Nanobody variants against a DUF5675 domain-containing protein

The nanobody covers a surface made mostly of loops, with a short helical stretch, on a DUF5675 domain-containing protein from Bacteroidota. The patch mixes nonpolar proline, leucine and isoleucine side chains with charged residues and accessible backbone groups. All structures and binding effects described here are computed predictions rather than measurements.

Target sequence: MVVVLNRSYFPEGTQGFLEWNGILVCYTIELPWLENQRRISCIPEGEYVLQKRFSPKFKWHLHLQNVPGRDFILIHPANDATKELLGCIAPLTIQTGIGKGSGSRKALEKLKAIVYKALANNEEVKIRIQSKKIVL

Starting nanobody sequence: EVQVVESGGGLVQPGGSLRLSCAASGFPPSGRVLVFGWYRQAPGNQHERVAIIVYNGIAFYPDSVKGRFTISRDNAKNTGYLQMNSLKSEDTAVYYCAALIYSRKRTFYWGQGTQVTVSS

Structure prediction before any mutation:
Amino acid sequence: MVVVLNRSYFPEGTQGFLEWNGILVCYTIELPWLENQRRISCIPEGEYVLQKRFSPKFKWHLHLQNVPGRDFILIHPANDATKELLGCIAPLTIQTGIGKGSGSRKALEKLKAIVYKALANNEEVKIRIQSKKIVL
Amino acid sequence: EVQVVESGGGLVQPGGSLRLSCAASGFPPSGRVLVFGWYRQAPGNQHERVAIIVYNGIAFYPDSVKGRFTISRDNAKNTGYLQMNSLKSEDTAVYYCAALIYSRKRTFYWGQGTQVTVSS
């Protein structure tokens, strides 16, 4: 199973949308691309394996494996990338501005419903992170 | 309260040089500028990042300006600089400073922009 994150880069933040089989799952926010520098940049484009993770702060969420030069890159709830993220990805129901939005917990539950079902069936799940393409 | 102010723009002939300054102020002494960035926009185009420098002095440039532009910073003055050499007509744009500033939280602040015009 592959979920696809299509990014658009802005100086203040990175916005995106996640799709599965061409169907929109949710929107996303991340930090701006600042050369993969820790705590200030989003992560490099590429494919990463997703695993389940639990923490008291975020409860059940998702952990991206083997991100170059980074540790503990998660998909977890947040509504403001610059204020709340250190390189992680936050799913959103509604985008309200560059790197900002609302309904992050609801969007995470929608994404978890798809990913956790596949993981329970012993499927490997990857996230493919790429730039938004303009067809034509 | 928090301000980012550019200076140093102007008119210059091709092959000339300009030095832009970006002063960040209006935050407590415990705050700091994590990143200075310089961006430019010509009419009808999207913003292009031309340099960033992180707090520890590591700098990054796109190929379009690498070797001609140098970003630097003075952490004691909370000021970033962009030295632009060997200027071309294609460098004509409004240049904006952006700063990622931490005081209580991290926030991006933008300057007003300074016009750089490279023409004969």

Numbering is sequential along each chain, and residues belong to the nanobody unless assigned to the target. Of the three binding loops, CDR2 and CDR3 make the main contacts, assisted by the framework. There, Tyr39 and Trp110 rest on target Pro11, Trp110 also hydrogen-bonds to target Glu12, and Arg49 forms a salt bridge with target Glu35 and a hydrogen bond to the backbone of target Trp33. Each variant is made from and compared with the best design so far, called the template.

Modeling Tyr55 to Ser suggests essentially unchanged binding to the target. Neither residue makes a steady contact from this CDR2 position, which may explain why the aromatic ring is dispensable. The starting design remains the template.

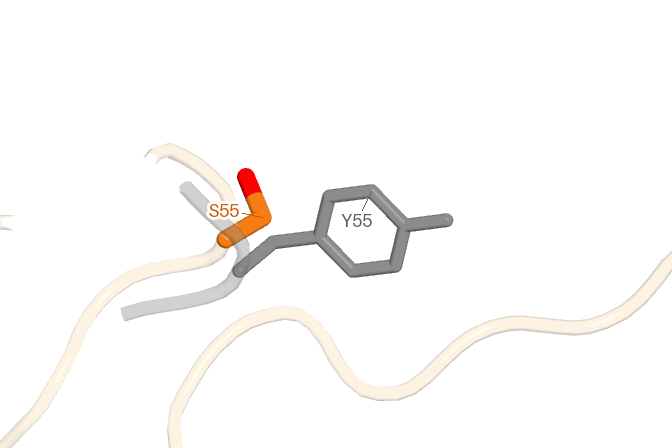
Tyr55 to Ser, with the old side chain gray and the new one orange; target residues, blue in the close-ups, are too distant to appear here. In every panel, a dashed line is a polar contact in that particular model; some don't hold up in repeat predictions, and the text doesn't count them.

For Val35 to Ile, Phe60 to Tyr, Arg106 to Ser and Thr107 to Val together, predicted binding deteriorates sharply. In the template, Arg106 hydrogen-bonds to the backbone of target Arg39, Thr82 and Leu85, Phe60 lies against target Glu35 and Gln37, and the other two residues make only glancing contacts. The variant has no reliable pose. Serine is probably too short to replace the arginine bonds, although this combination cannot isolate a cause.

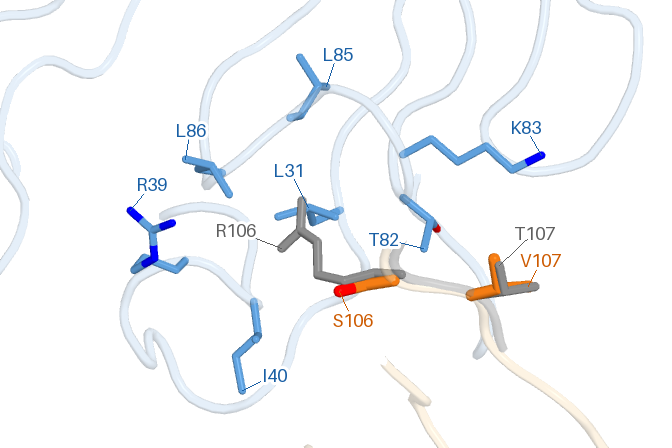
Arg106 to Ser and Thr107 to Val, overlaid on the template pose, with target Arg39, Thr82 and Leu85.

The variant combining Ile52 to Lys and Phe108 to Leu is set against the template, and its computed binding is far inferior. Ile52 originally packs against target Leu34, and Phe108 against target Glu12 and Pro32. The variant cannot be placed with confidence. A charge beside the target leucine and a smaller packing surface at position 108 could both contribute.

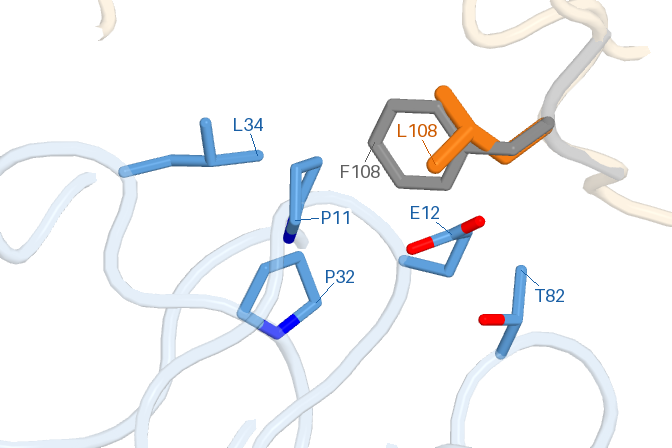
Phe108 to Leu, overlaid on the template pose, with target Glu12, Pro32 and Leu34.

Built with Val35 to Glu and Ile52 to Leu, the next variant is predicted to be much the weaker binder. Its contacts are unresolved. Val35 in CDR1 only brushes target Leu34 and Ile40, but glutamate would bring a carboxylate into these nonpolar surroundings. The different branching of Leu52 may also disturb packing against target Leu34.

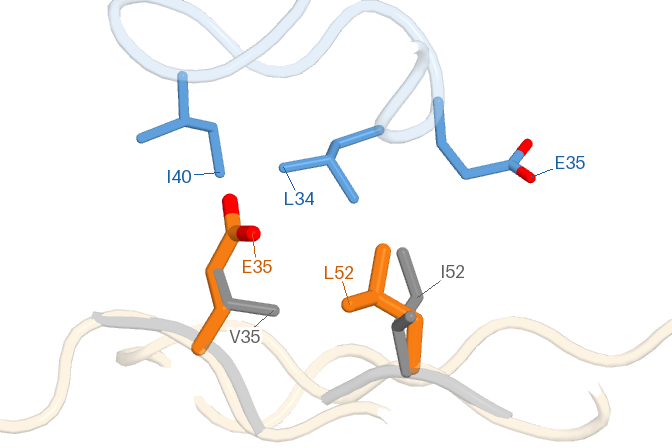
Val35 to Glu and Ile52 to Leu, overlaid on the template pose, with target Leu34, Glu35 and Ile40.

The main point about Phe60 to Trp with Phe108 to Trp is that the pair greatly weakens the predicted interaction. Both mutations enlarge rings that already touch the target, the first at its Glu35 and Gln37 and the second at its Glu12 and Pro32. No dependable arrangement emerges, and crowding by the added bulk could be responsible.

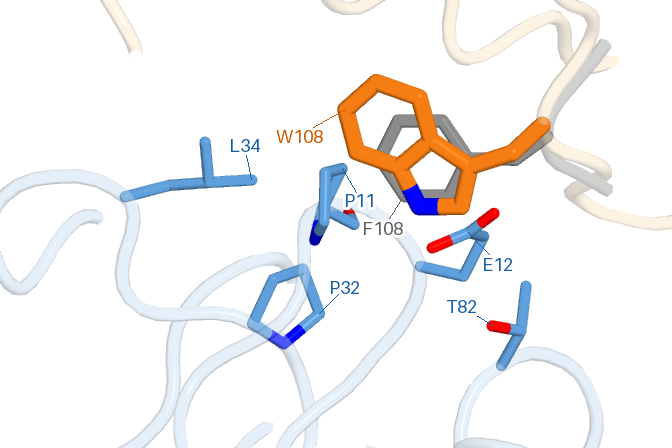
Phe108 to Trp, with target Glu12, Pro32 and Leu34.

When Ile52 to Met and Phe60 to Ile are modeled, the complex is strongly destabilized. The original CDR2 residues cover target Leu34, Glu35 and Gln37, whereas the variant has no well-defined position. Both replacements are hydrophobic, so side-chain shape appears to matter: methionine is more flexible than isoleucine, and isoleucine lacks the flat face of phenylalanine.

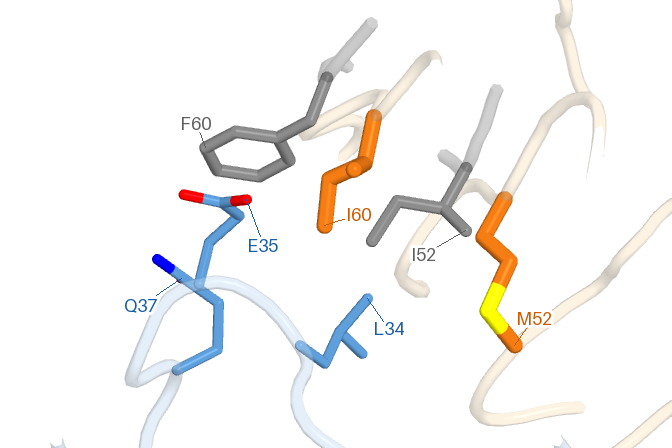
Phe60 to Ile and Ile52 to Met, with target Leu34, Glu35 and Gln37.

Evaluating Phe108 to Tyr alone suggests poorer predicted binding. The ring keeps its contact with target Pro32 but loses that with target Glu12. The added hydroxyl may shift the ring or be costly to bury without a partner.

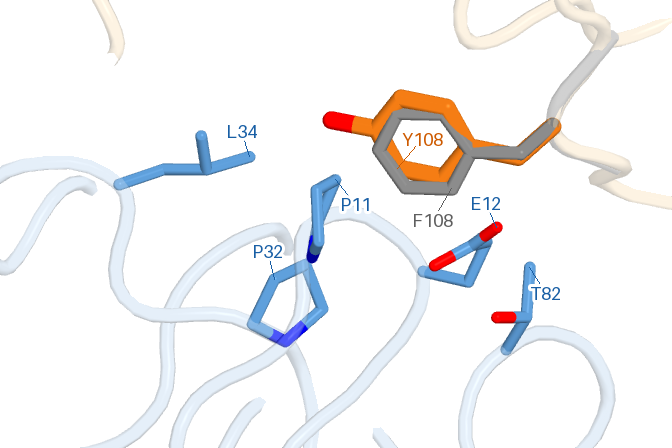
Phe108 to Tyr, with target Glu12, Pro32 and Leu34.

For Phe108 to Trp alone, predicted binding improves relative to the template. Phenylalanine packs against target Glu12 and Pro32, while tryptophan meets target Glu12 and Leu34, plausibly because the broader indole reaches more nonpolar surface. This result implicates Trp60, alone or in combination, in the earlier loss with two tryptophans. Trp108 is carried forward in the new template.

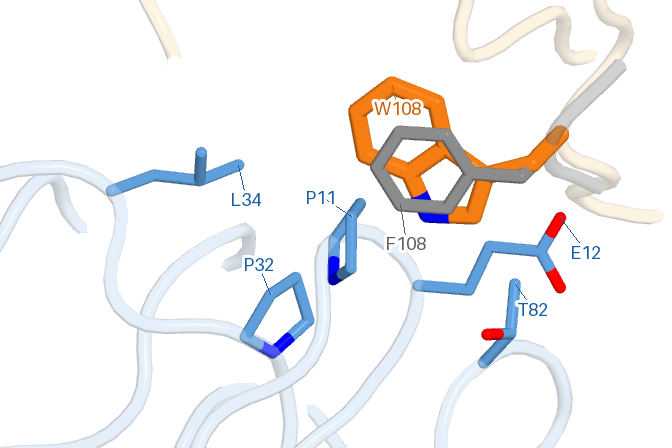
Phe108 to Trp, with target Pro11, Glu12, Pro32 and Leu34.

A variant with Ile58 to Met, Leu100 to Met, Lys105 to Tyr and Arg106 to Trp is compared with this template, and its modeled binding is far inferior. Beforehand, Ile58 grazes target Gln37, Leu100 grazes target Ile40 and Thr82, and Lys105 lies against target Lys83. No trustworthy pose remains. A likely factor is that a rigid indole cannot reproduce the bonds from Arg106 to the target backbone.

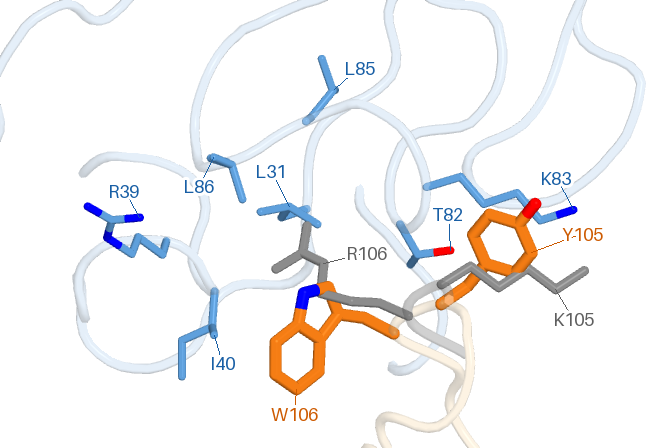
Arg106 to Trp and Lys105 to Tyr, with target Arg39, Thr82, Lys83 and Leu85.

The variant built with Ile58 to Arg and Phe60 to Ile is expected to bind much more weakly. Its placement is uncertain. Ile58 has only marginal contact with target Gln37, so suspicion falls more on removing the ring that covers target Glu35 and Gln37, though the added arginine may also interfere.

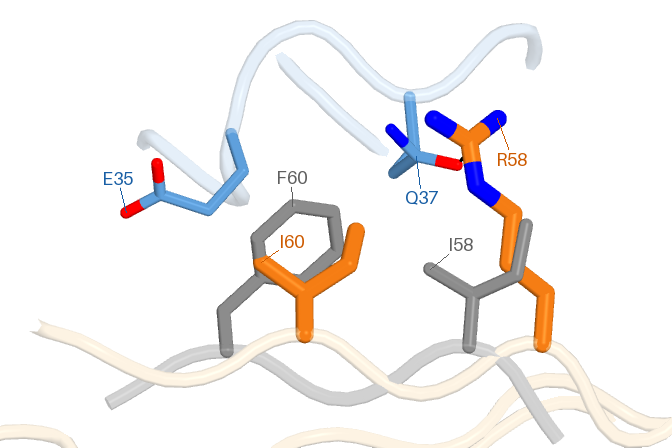
Phe60 to Ile and Ile58 to Arg, with target Glu35 and Gln37.

The predicted effect of Ile52 to Leu, Phe60 to Leu, Leu100 to Tyr and Arg106 to Leu is a greatly weakened interaction, with no settled binding geometry. Packing against target Leu34, Glu35 and Gln37 is at risk, Tyr100 adds bulk near target Ile40, and the Leu106 side chain cannot donate hydrogen bonds. Any of these could contribute.

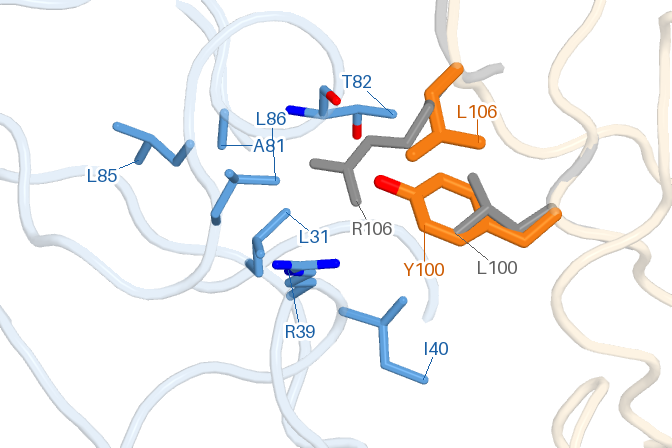
Arg106 to Leu and Leu100 to Tyr, overlaid on the template pose, with target Arg39, Ile40, Thr82 and Leu85.

When Lys105 to Tyr and Thr107 to Arg are modeled, the complex is stabilized. Position 105 still packs against target Lys83, and position 107 still only skims target Thr82, so the contacts do not explain the gain. Removing a positive charge beside the target lysine may help, but neither mutation is tested alone. Both enter the template.

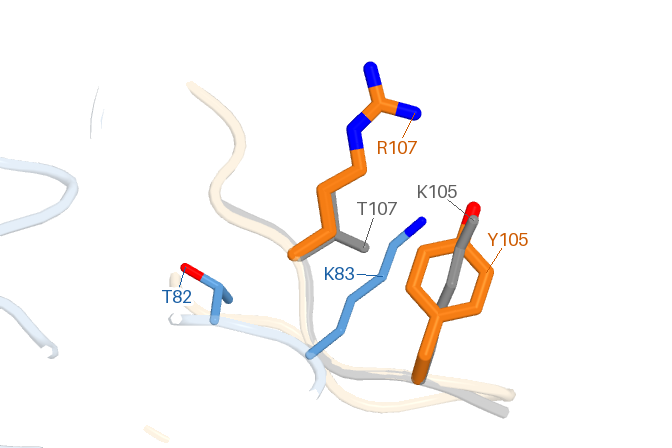
Lys105 to Tyr and Thr107 to Arg, with target Thr82 and Lys83.

Modeling Val35 to Tyr, Leu100 to Ile, Arg106 to Lys and Trp108 to Ile suggests far poorer binding and gives no credible pose. In the template, Val35 and Leu100 both press against target Ile40, a fit that the replacements may spoil. Lysine keeps the charge of Arg106 without its broad, hydrogen-bonding guanidinium group, and Ile108 offers less surface to target Glu12 and Leu34.

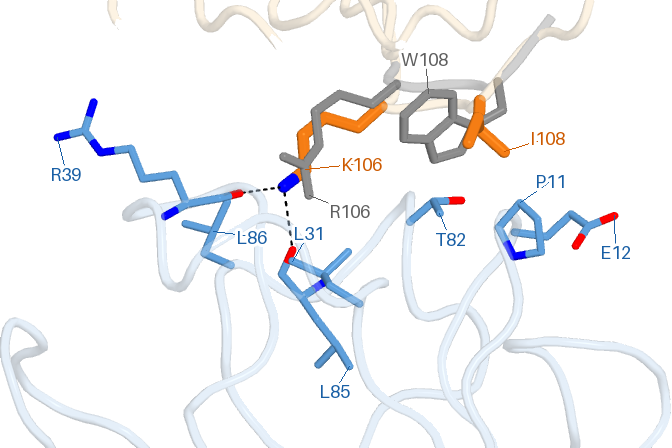
Arg106 to Lys and Trp108 to Ile, with target Glu12, Arg39, Thr82 and Leu85.

With Tyr55 to Glu and Asn56 to Asp, predicted binding stays about the same, and the template is retained. The faint contact between Tyr55 and target Arg39 disappears, and position 56 has no stable contact before or after. The new acids apparently gain little from the nearby target arginine.

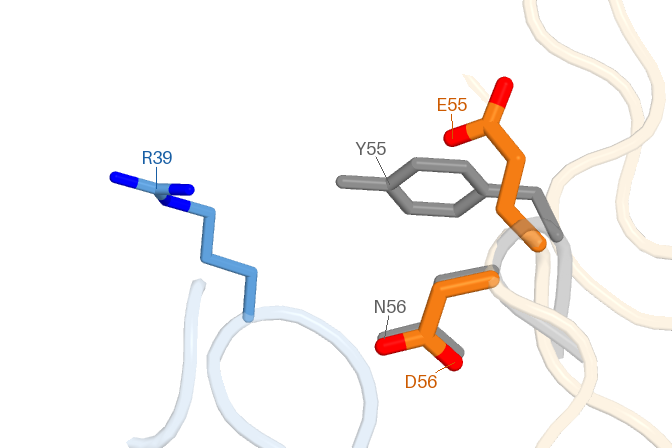
Tyr55 to Glu and Asn56 to Asp, with target Arg39.

The variant combining Val54 to His, Arg106 to Val, Arg107 to Tyr and Trp108 to Lys is set against the template, and its predicted binding is far inferior, with the pose left undetermined. It replaces the valine against target Ile40, the arginine bonded to the target backbone and the indole against target Glu12 and Leu34, so several losses may add up.

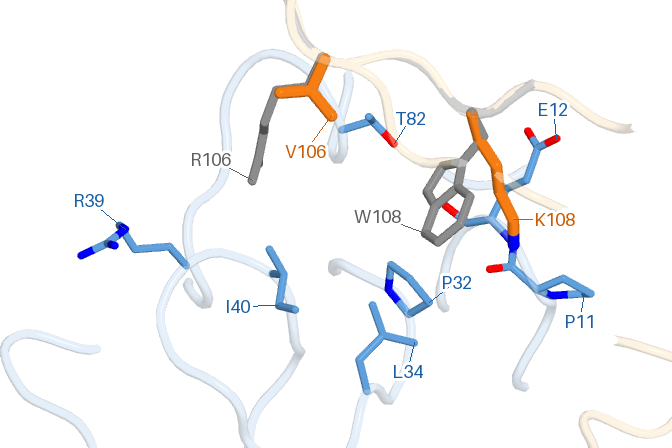
Arg106 to Val and Trp108 to Lys, overlaid on the template pose, with target Glu12, Leu34, Arg39 and Thr82.

Built with Pro29 to Ser, Val33 to Ile, Tyr55 to Glu and Tyr102 to Leu, the next variant is computed to bind about as strongly as the template. Apart from Tyr55 brushing target Arg39, none of the old or new residues steadily engages the target, which probably accounts for the tolerance. The template is unchanged.

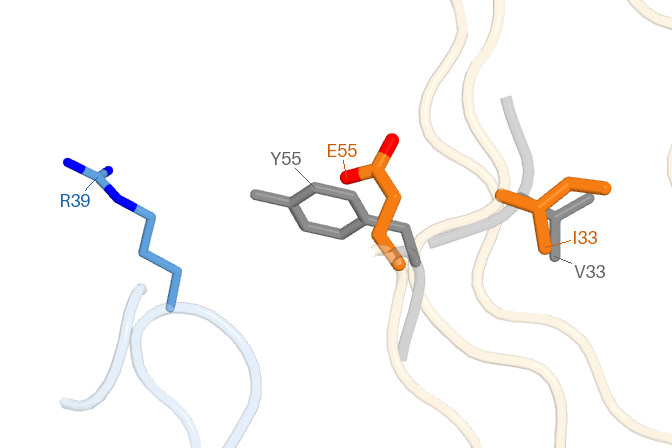
Tyr55 to Glu and Val33 to Ile, with target Arg39.

The main point about Tyr55 to Glu, Ile58 to Lys, Ser103 to Gly and Tyr105 to Gln is that together they strengthen the predicted interaction. Gln105 keeps the packing against target Lys83 and adds a hydrogen bond to it, a natural role for an amide oxygen. Lys58, like Ile58, scarcely reaches target Gln37, while Glu55 and Gly103 make no steady contact. The new bond is a plausible explanation, although its effect is not isolated. All four mutations join the template.

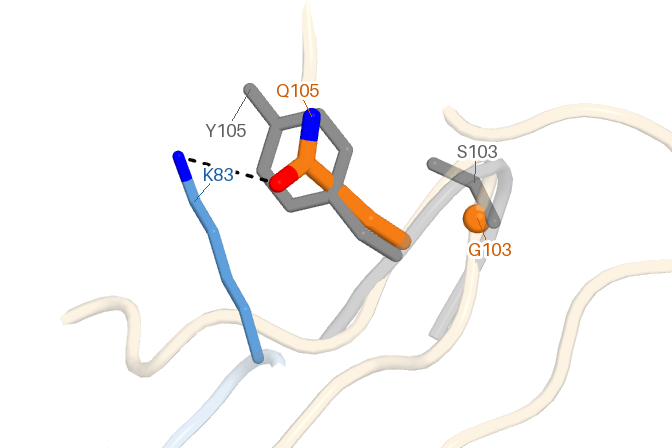
Tyr105 to Gln and Ser103 to Gly, with target Lys83.

When Phe60 to Leu and Arg106 to His are modeled, the complex is greatly destabilized and has no reliable geometry. Leucine removes the ring against target Glu35 and Gln37, and histidine probably lacks the reach to bridge the backbone of target Arg39, Thr82 and Leu85.

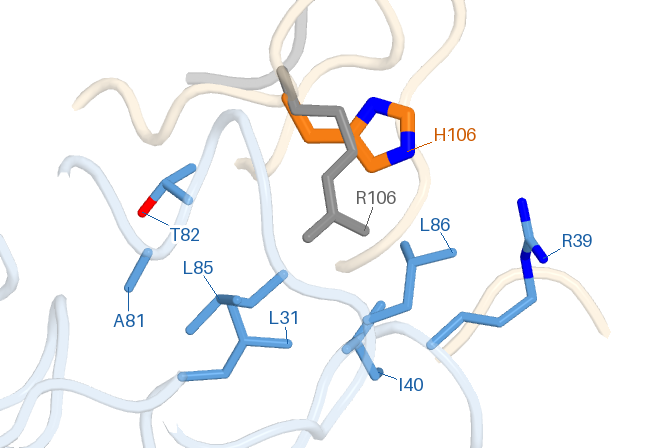
Arg106 to His, overlaid on the template pose, with target Arg39, Thr82 and Leu85.

The best design carries Tyr55 to Glu, Ile58 to Lys, Ser103 to Gly, Lys105 to Gln, Thr107 to Arg and Phe108 to Trp. Its predicted binding is far better than that of the starting design, and its interface is modeled with confidence.

Final nanobody sequence: EVQVVESGGGLVQPGGSLRLSCAASGFPPSGRVLVFGWYRQAPGNQHERVAIIVENGKAFYPDSVKGRFTISRDNAKNTGYLQMNSLKSEDTAVYYCAALIYGRQRRWYWGQGTQVTVSS

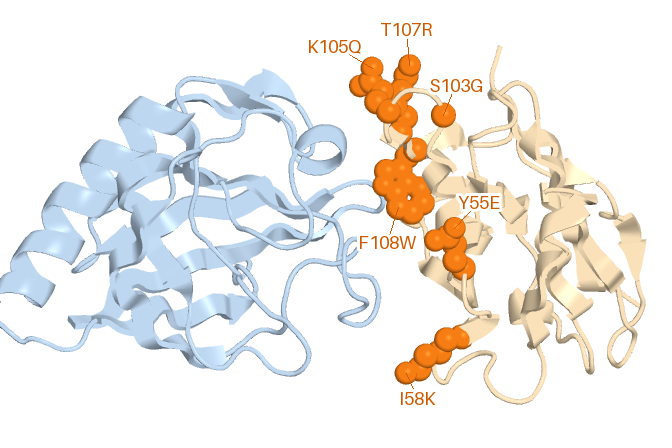
The final complex, with the target pale blue, the nanobody pale orange and side chains that differ from the start as orange spheres.

In CDR3, the predictions favor arginine at 106 to bond with the target backbone, tryptophan at 108 to cover target Glu12, Pro32 and Leu34, and a neutral hydrogen-bonding residue such as glutamine at 105 beside target Lys83. They also favor keeping Phe60 against target Glu35 and Gln37, Ile52 against target Leu34, and the aliphatic Val35, Val54 and Leu100 around target Ile40. The framework contacts of Tyr39, Arg49 and Trp110 persist but are untested, while positions 29, 33, 55, 56 and 102 tolerate the changes tried. The predictions disfavor tyrosine at 108 and combinations that put charges in place of the nonpolar contacts. Every variant that replaces Ile52, Phe60 or Arg106, even conservatively, fares far worse in the models, although each also carries other mutations.